# Side-chain swaps in a minibinder against a glycosyl transferase family 28 domain protein

The starting design was a 70-residue minibinder with three strands and two helices, set against a glycosyl transferase family 28 C-terminal domain-containing protein from Eubacteriales.

Target sequence: MIFVTLGTQKFQMNRLVQAVDRLAAQCKESFYIQTGNSSYRPKHCEYMKFLNSEEYLQKITECSVLITHAGVGSIVSGLQADKPVIVVPRLAKYREHVDDHQRDIAEAFAQKHCVRCCMDLENLEEDIQRAKKEVFEPLDEKGGNVENIILDFMNMFSEP

Starting design: NYKGMKILDASVNRSYRENGIRVYTFTIEIEFEGKIYSLELDISSKTISKLTLEYLYELVWNEFEKEYLQ

Predicted structure:
Amino acid sequence: MIFVTLGTQKFQMNRLVQAVDRLAAQCKESFYIQTGNSSYRPKHCEYMKFLNSEEYLQKITECSVLITHAGVGSIVSGLQADKPVIVVPRLAKYREHVDDHQRDIAEAFAQKHCVRCCMDLENLEEDIQRAKKEVFEPLDEKGGNVENIILDFMNMFSEP
Amino acid sequence: NYKGMKILDASVNRSYRENGIRVYTFTIEIEFEGKIYSLELDISSKTISKLTLEYLYELVWNEFEKEYLQ
């Protein structure tokens, strides 16, 4: 099963949900989508808007690949569970967020070779197959890593 | 774990200016007593410049308590 997470942002990211739904219609692989506030209803995938922490951890543990928006917590959850992670950043041009800060997050993790970044959803199926075979660099394992990564992210918005 | 709360994620929702200072609205996900909560935290660029992990947890806890525990 491939687990897909969009986070809890109030913006739509139907672009990702629709791309996953098209693949689910074509592939034998099963997909589970946490859709959040995105309005598109998948026709070929199981989905839920929001998961509690136990349900979320179960989907991470069960998955063969995590596909996620560029939320720091979602990315780190997949990495701490030793899962292949594909990051699809929310982009302002699609009205998925107010700015392109998720692109910066995705690039930062990709430069560490911890994740695969998918900037073009036409490549999503190929990115899935490559992620299953790719050897990723580990992330630092302490629980403080998540919190420090979040703090470092927030400090990007400090005054000059 | 701060008061049994754990910060899981942060993202920028929007920003605005207040008295010439940029203020960001972050969406913060937290876990408390086995449940995940989503809350918004408005924080100025000046306050962000002074953030420590402990201070961040204080700000997030105060918003969580105000919104969900009162």
């Amino acid at each position: 099963m491939i687990f897909v997470t969009l986070g809890t942002q109030k913006f739509q990211m139907n672009r990702l949900v629709q791309a996953v739904d098209r693949l689910a219609a074509q592939c034998k692989e099963s997909f589970y989508i946490q859709t959040g506030n995105s309005s598109y209803r998948p026709k070929h995938c199981e989905y839920m808007k929001f998961l509690n922490s136990e349900e979320y951890l179960q989907k991470i543990t069960e998955c063969s690949v995590l596909i996620t928006h560029a939320g720091v917590g979602s990315i780190v959850s997949g990495l701490q569970a030793d899962k292949p992670v594909i990051v699809v950043p929310r982009l302002a041009k699609y009205r998925e967020h107010v700015d392109d800060h998720q692109r910066d997050i995705a690039e930062a993790f990709a430069q560490k070779h911890c994740v695969r970044c998918c900037m073009d959803l036409e490549n999503l199926e190929e990115d899935i197959q490559r992620a299953k075979k790719e050897v990723f660099e580990p992330l630092d394992e302490k629980g403080g890593n998540v919190e420090n990564i979040i703090l470092d992210f927030m400090n990007m918005f400090s005054e000059p | 774990n701060y008061k049994g709360m754990k910060i899981l994620d942060a993202s920028v929702n929007r920003s605005y200016r207040e008295n010439g200072i940029r203020v960001y609205t972050f969406t913060i996900e937290i876990e408390f007593e086995g449940k995940i909560y989503s809350l918004e935290l408005d924080i100025s660029s000046k306050t962000i410049s002074k953030l420590t992990l402990e201070y961040l947890y204080e700000l997030v806890w105060n918003e969580f308590e105000k919104e969900y525990l009162q």

All structures and changes in binding came from computation, not experiment.

The binder's first strand ran past target Gly73, Gln9 and His97. Binder Ala10 and Phe26 rested on target Phe153 and Met154, while the binder's helices followed the target from Glu147 to Glu159. Each round modified the best design so far, called the parent. Residues below belong to the binder unless assigned to the target.

## Round 1: Asn13Met, Thr27Glu

The predicted result of Asn13Met with Thr27Glu was a probable gain in affinity, and both were kept. Met13 on strand 1, like the asparagine, only grazed the target, while Glu27 on strand 2 came within reach of target Thr8, Gln9 and Lys10. Attraction to that lysine may have helped, but such light contacts do not clearly explain the gain.

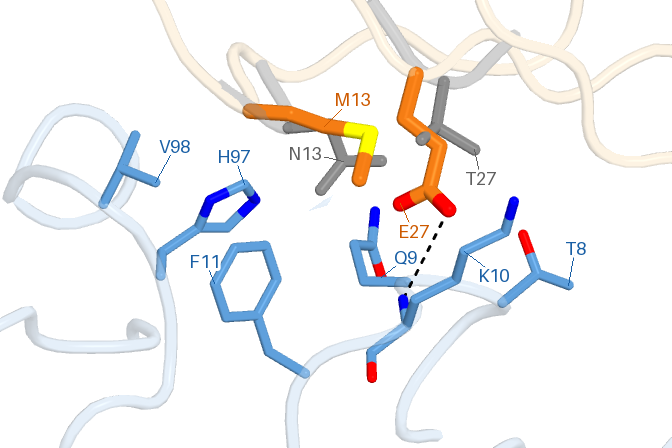
Asn13Met and Thr27Glu near target Gln9, Lys10 and Phe11, with old side chains gray, new ones orange and target residues blue. Each close-up shows one of several predicted models, with close polar atoms joined by dashes; the text follows the consensus of the predictions, so the two can differ.

## Round 2: Ser11Asp

The Ser11Asp variant was predicted to bind more strongly than the parent and replaced it. On strand 1, serine had hydrogen-bonded to target His97 alone, whereas aspartate bonded to target Gln9, His97 and His101. A carboxylate can accept hydrogen bonds from several directions, which probably suited this polar cluster.

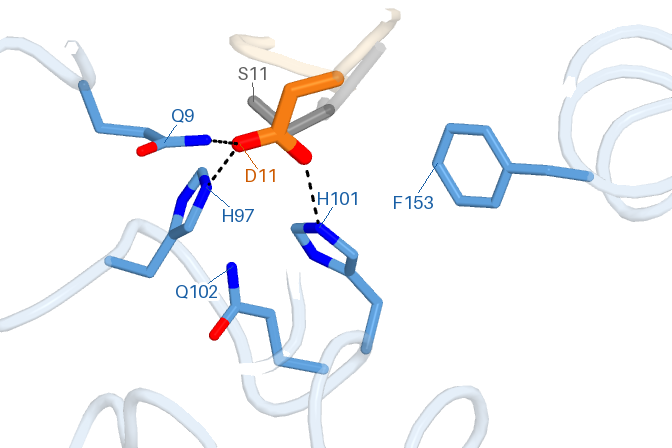
Ser11Asp among target Gln9, His97 and His101.

## Round 3: Asp9Ser, Val23Ile, Lys46Asp, Ser49Asn

With Asp9Ser, Val23Ile, Lys46Asp and Ser49Asn, the binder was expected to bind far less tightly, so the parent stayed. The variant could not be placed reliably on the target. In the parent, Asp9 had hydrogen-bonded to the backbone of target Gly73, and Lys46 and Ser49 had contacted target Glu159. Losing that bond or bringing an acid near the glutamate could have hurt, but neither was isolated.

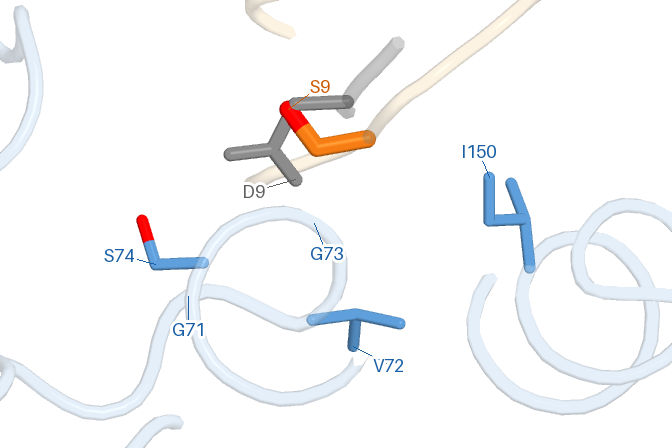
Asp9Ser beside target Gly71, Val72, Gly73 and Ser74.

## Round 4: Val12Tyr

Between the parent and the Val12Tyr variant, the better predicted binder was the variant, which was carried forward. Valine on strand 1 had lain against target His101 and Phe157. Tyrosine kept both and also reached target Val98 and Asp99, suggesting that its polar-tipped ring filled available space on a partly polar surface.

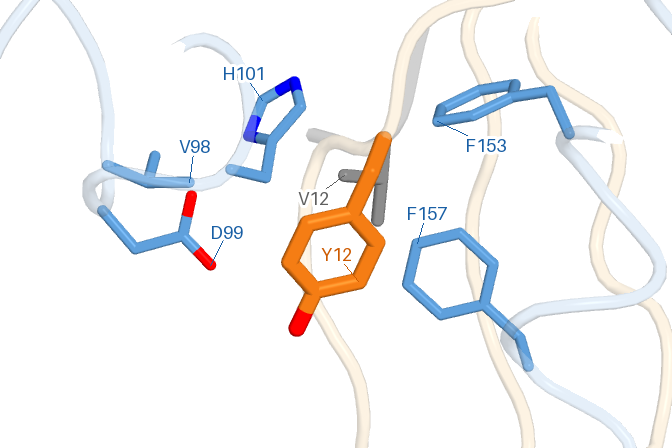
Val12Tyr with target Val98, Asp99, His101 and Phe157.

## Round 5: Tyr24Lys, Lys35Asn, Ser45Val, Ser49Ala

Applied together, Tyr24Lys, Lys35Asn, Ser45Val and Ser49Ala were predicted to benefit binding and were adopted. Position 24 on strand 2 exchanged packing against target Phe157 for a hydrogen bond to the backbone of target Glu159. On helix 1, Val45 gave up serine's hydrogen bond but covered target Ser158, Glu159 and Pro160. Asn35 and Ala49 made little or no contact, so the other two swaps seemed the likelier contributors.

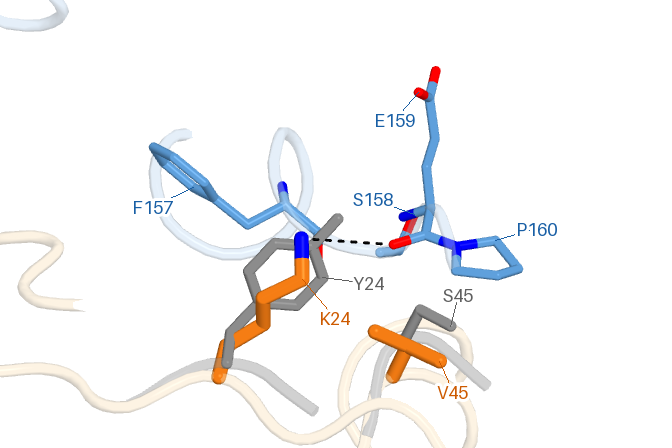
Ser45Val and Tyr24Lys beside target Phe157 through Pro160.

## Round 6: Arg22Gln, Val45Ser

For Arg22Gln with Val45Ser, the prediction indicated probably no real difference, and the parent was retained. Gln22 leaned on target Pro160 as arginine had, while Ser45 kept only target Ser158 of valine's partners. The wider reach of Val45 therefore appeared dispensable in this setting.

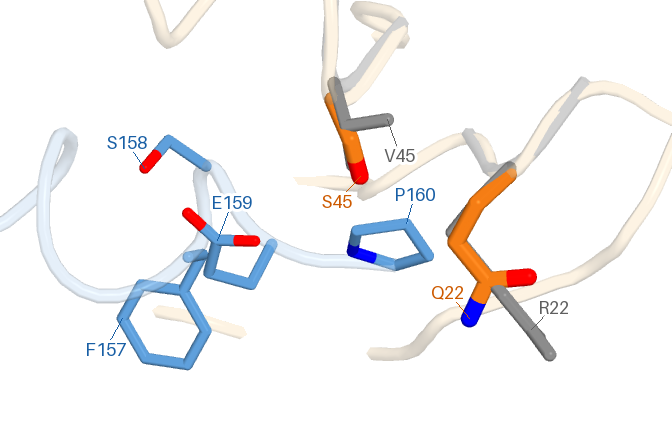
Val45Ser and Arg22Gln near target Ser158, Glu159 and Pro160.

## Round 7: Ala10Val, Met13Gln, Glu31Ser, Tyr57Asn

The variant carrying Ala10Val, Met13Gln, Glu31Ser and Tyr57Asn showed weaker modelled binding than the parent and was dropped. Val10 added target Ile150 and Phe153 to alanine's contact with target Met154. On helix 2, the shorter Asn57 lost tyrosine's hydrogen bond and packing with target Glu147. That loss, or crowding at position 10, could have been responsible, since the other two positions had made only glancing contact.

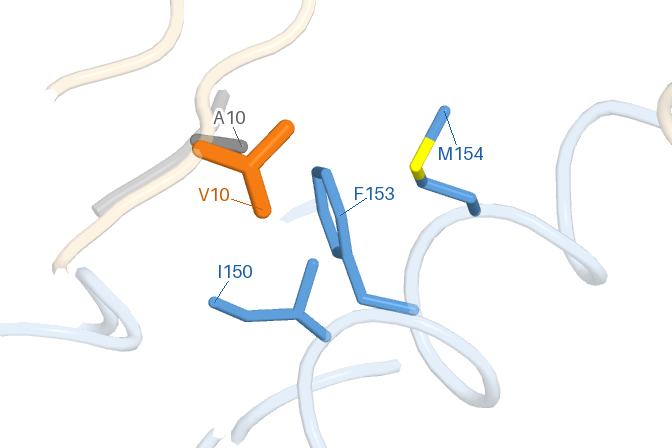
Ala10Val facing target Ile150, Phe153 and Met154.

## Round 8: Ile7Trp, Leu8Trp, Glu31Gln, Tyr57Lys

With Ile7Trp, Leu8Trp, Glu31Gln and Tyr57Lys, much looser binding was expected, and none was kept. Where the smaller residues had merely brushed the target, Trp7 met target Tyr56 and Trp8 met target Glu147 and Ile150. However, Lys57 lacked the hydrogen bond to target Glu147, and Ala10 came away from target Met154. The bulky rings may have disturbed the seating of strand 1.

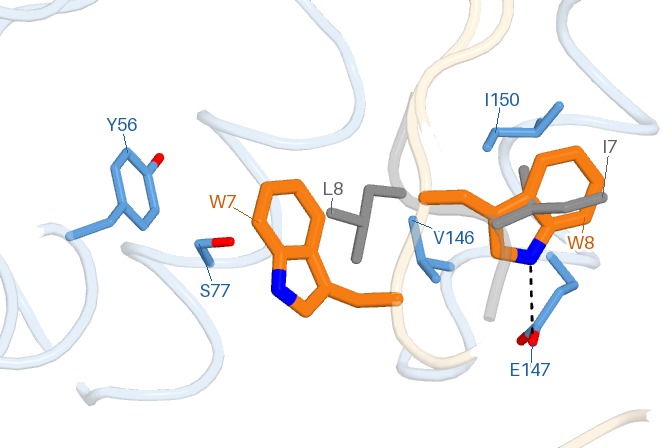
Ile7Trp and Leu8Trp near target Tyr56, Glu147 and Ile150, with the old binder laid onto the new pose.

## Round 9: Asp11Leu, Glu31Leu

Of the parent and the variant with Asp11Leu and Glu31Leu, the parent was by far the better predicted binder and remained in place. No dependable arrangement of the variant complex emerged. Leucine cannot reproduce the hydrogen bonds from Asp11 to target Gln9, His97 and His101, a more plausible cause than the change at Glu31, which had only skimmed target Ser53.

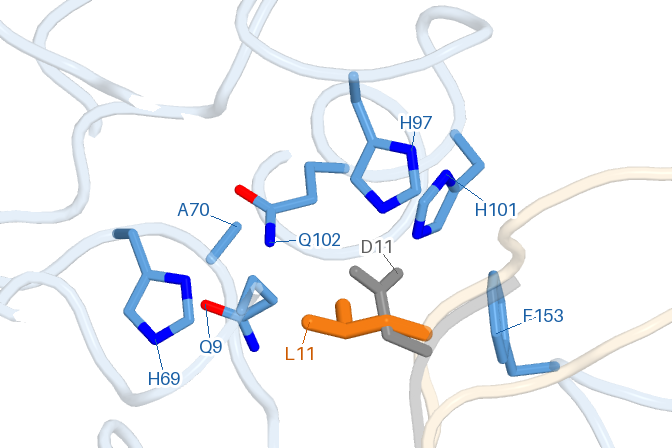
Asp11Leu among target Gln9, His97 and His101.

## Round 10: Asp9Ala

Applied alone, Asp9Ala was predicted to be highly detrimental to binding and was rejected. Alanine lost the hydrogen bond to the backbone of target Gly73 and most of the contact there, while Asp11 stopped packing against target Gln9. The glycine lies at the start of a target helix, where exposed backbone NH groups probably favor a carboxylate.

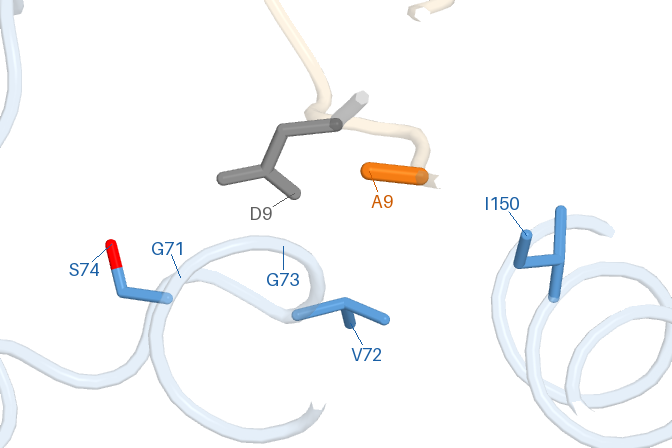
Asp9Ala near target Val72, Gly73 and Ile150.

## Round 11: Ala10Gly, Val45Glu, Ala49Glu, Leu53Tyr

The computed outcome of Ala10Gly, Val45Glu, Ala49Glu and Leu53Tyr was a probable large loss of affinity, leaving the parent unchanged. Gly10 lacked the methyl group that had touched target Met154, and neither new glutamate on helix 1 held a contact. Tyr53 lay against target Glu147 as leucine had. A more flexible strand or repulsion from target Glu159 may have contributed.

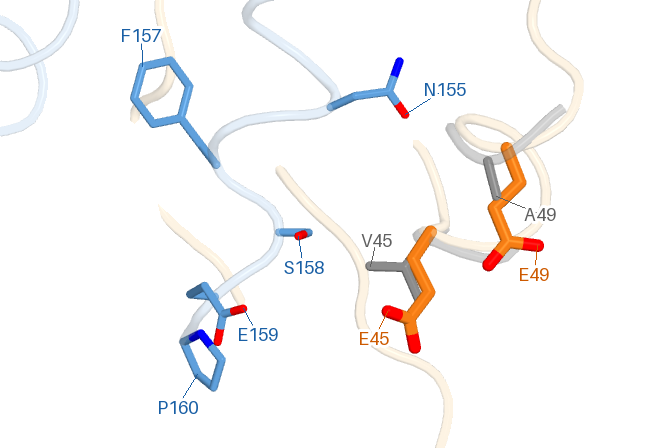
Val45Glu and Ala49Glu near target Asn155, Ser158 and Glu159.

## Round 12: Ala10Met, Leu41Ile

The variant with Ala10Met and Leu41Ile was predicted to bind far more weakly than the parent and was set aside. Met10 reached target Ile150 and Phe153 as well as Met154, while Ile41 on strand 3 lost a faint contact with that same target methionine. As in round 7, extra contacts at position 10 accompanied a poorer result, suggesting limited room, although an effect of Leu41Ile could not be excluded.

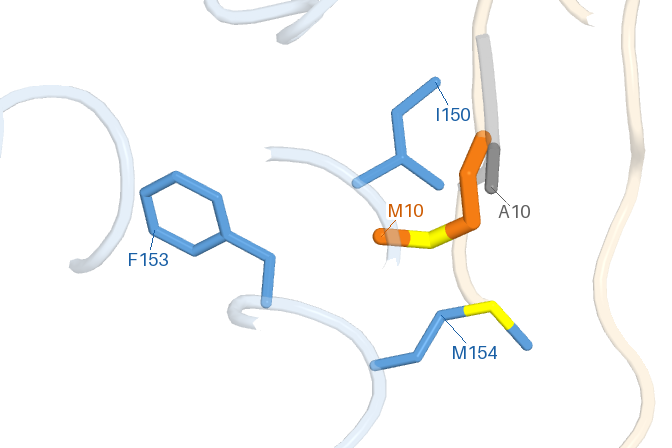
Ala10Met facing target Ile150, Phe153 and Met154.

## Round 13: Lys24Met, Val45Ile

With Lys24Met and Val45Ile, the binder was expected to hold the target much less tightly, and the pair was discarded. Met24 traded lysine's bond to the backbone of target Glu159 for contact with target Phe157, and Ile45 retained only target Ser158. Arg22 also lost target Pro160, and Ile48 lost target Phe157, suggesting a general loosening around the end of the target chain.

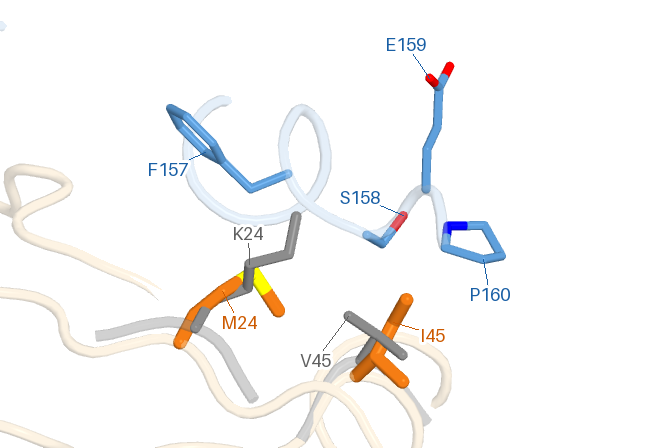
Val45Ile and Lys24Met beside target Phe157 through Pro160.

## Round 14: Gly34Gln

Between the parent and the Gly34Gln variant, neither was predicted to bind better, so glycine stayed. This loop position had lightly touched target Ser53, and glutamine added only a marginal approach to target Asn52. The side chain apparently found room but no useful partner.

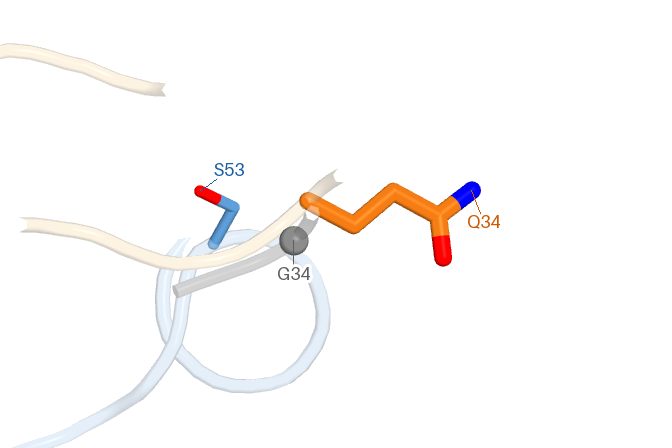
Gly34Gln beside target Ser53.

## Round 15: Lys24Val, Ile30Val, Glu31Asp, Glu40Asp

As a set, Lys24Val, Ile30Val, Glu31Asp and Glu40Asp were predicted to improve binding and gave the new parent. Asp31 hydrogen-bonded to target Ser53, which glutamate had only grazed, while positions 30 and 40 stayed off the interface. Val24 gave up the bond to target Glu159 and rested on target Phe157. Meanwhile, Arg22 gained hydrogen bonds to the target backbone at Phe157 and Glu159, and Arg17 gained one at target Pro160. These may have supplied compensation that the Met24 variant lacked, although no single swap could be credited.

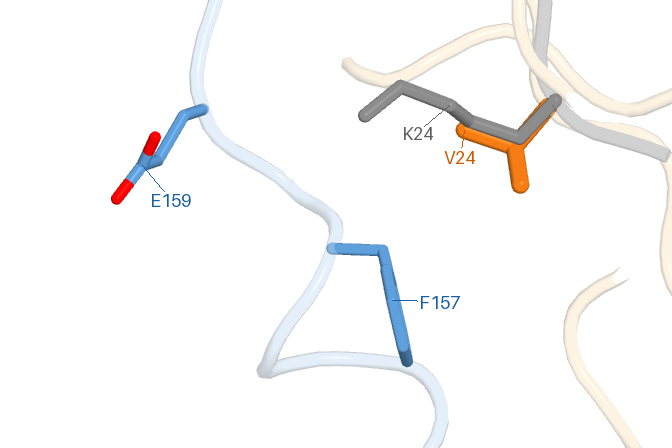
Lys24Val with target Phe157 and Glu159.

## Round 16: Asp9Leu

For Asp9Leu, the prediction pointed to a probable steep fall in affinity, and aspartate was retained. Leucine still lay against target Gly73 but made no hydrogen bond to it, and Tyr12 and Met13 lost their packing with target Val98 and Phe11, respectively. Together with round 10, this suggested that the site needed polar bonding more than bulk.

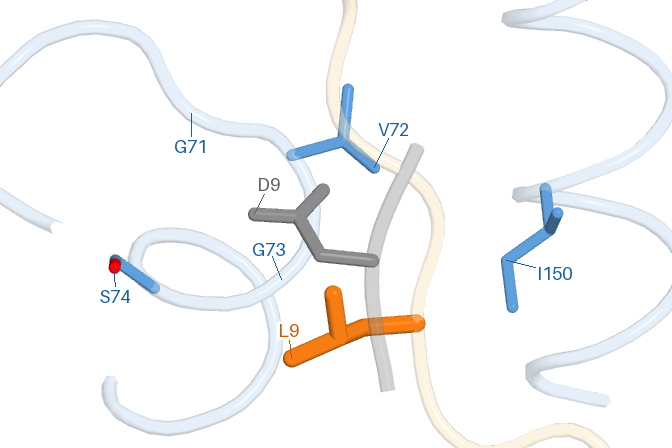
Asp9Leu beside target Gly71, Val72, Gly73 and Ser74.

## Round 17: Arg17Phe

The Arg17Phe variant showed modelled binding on par with the parent and was not adopted. Phenylalanine lost arginine's hydrogen bond to the backbone of target Pro160 and formed no lasting contact in its place. That bond, at the very tip of the target chain, apparently contributed little.

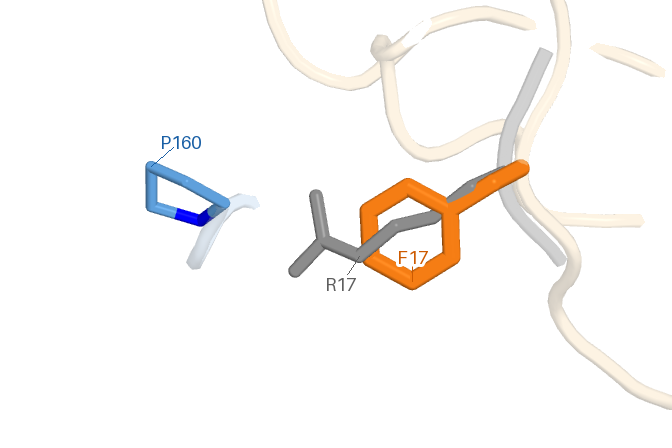
Arg17Phe near target Pro160.

## Round 18: Arg22Val, Leu53Tyr

With Arg22Val and Leu53Tyr, binding was expected to be far weaker, and the parent stood. Val22 lost all of arginine's contacts with target Phe157, Glu159 and Pro160. On helix 2, Tyr53 kept target Glu147 but lost leucine's hydrophobic contact with target Leu151. Either swap could have accounted for the decline.

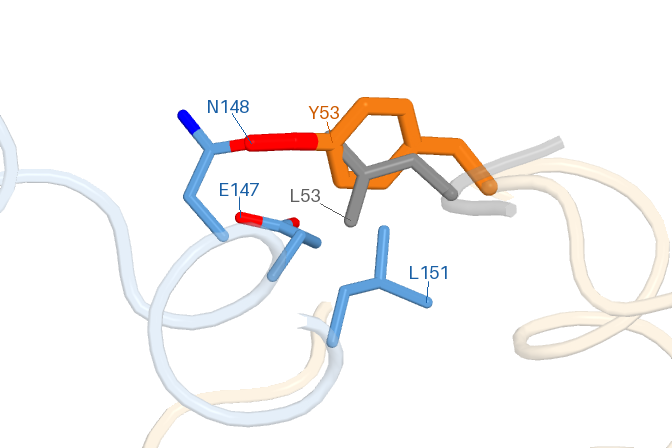
Leu53Tyr near target Glu147, Asn148 and Leu151.

## The final design and what the target favors

The best design came from round 15 and was predicted to bind far better than the starting design, with a confidently modelled interface. It carried Ser11Asp, Val12Tyr, Asn13Met, Tyr24Val, Thr27Glu, Ile30Val, Glu31Asp, Lys35Asn, Glu40Asp, Ser45Val and Ser49Ala.

Final design: NYKGMKILDADYMRSYRENGIRVVTFEIEVDFEGNIYSLDLDISVKTIAKLTLEYLYELVWNEFEKEYLQ

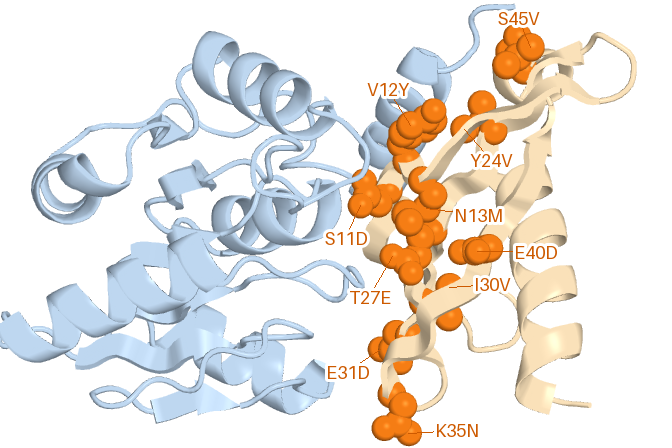
The whole final complex, with the target pale blue, the binder pale orange and side chains that differ from the start as orange spheres.

The predictions most clearly favored three residues on strand 1, each supported by single swaps: Asp9 bonding to the backbone of target Gly73, Asp11 bonding to target Gln9, His97 and His101, and an aromatic Tyr12 spanning target Val98 and Phe157. Nonpolar replacements for the aspartates were strongly disfavored, although Asp11Leu was never tested alone.

Elsewhere the evidence came mainly from combined swaps and modelled contacts. The favored design covered target Leu151, Phe153, Met154 and Phe157 with a small Ala10 and hydrophobic Val24, Phe26, Leu51, Leu53 and Leu56. Around these, Tyr57 hydrogen-bonded to target Glu147, Asp31 to target Ser53, and Arg22 to the target's terminal backbone, while positions 17 and 34 tolerated the swaps tried. With the same caution, the predictions favored avoiding glycine or larger side chains in place of Ala10, tryptophans at 7 and 8, tyrosine at 53, the loss of Tyr57, and new acids on helix 1 near target Glu159.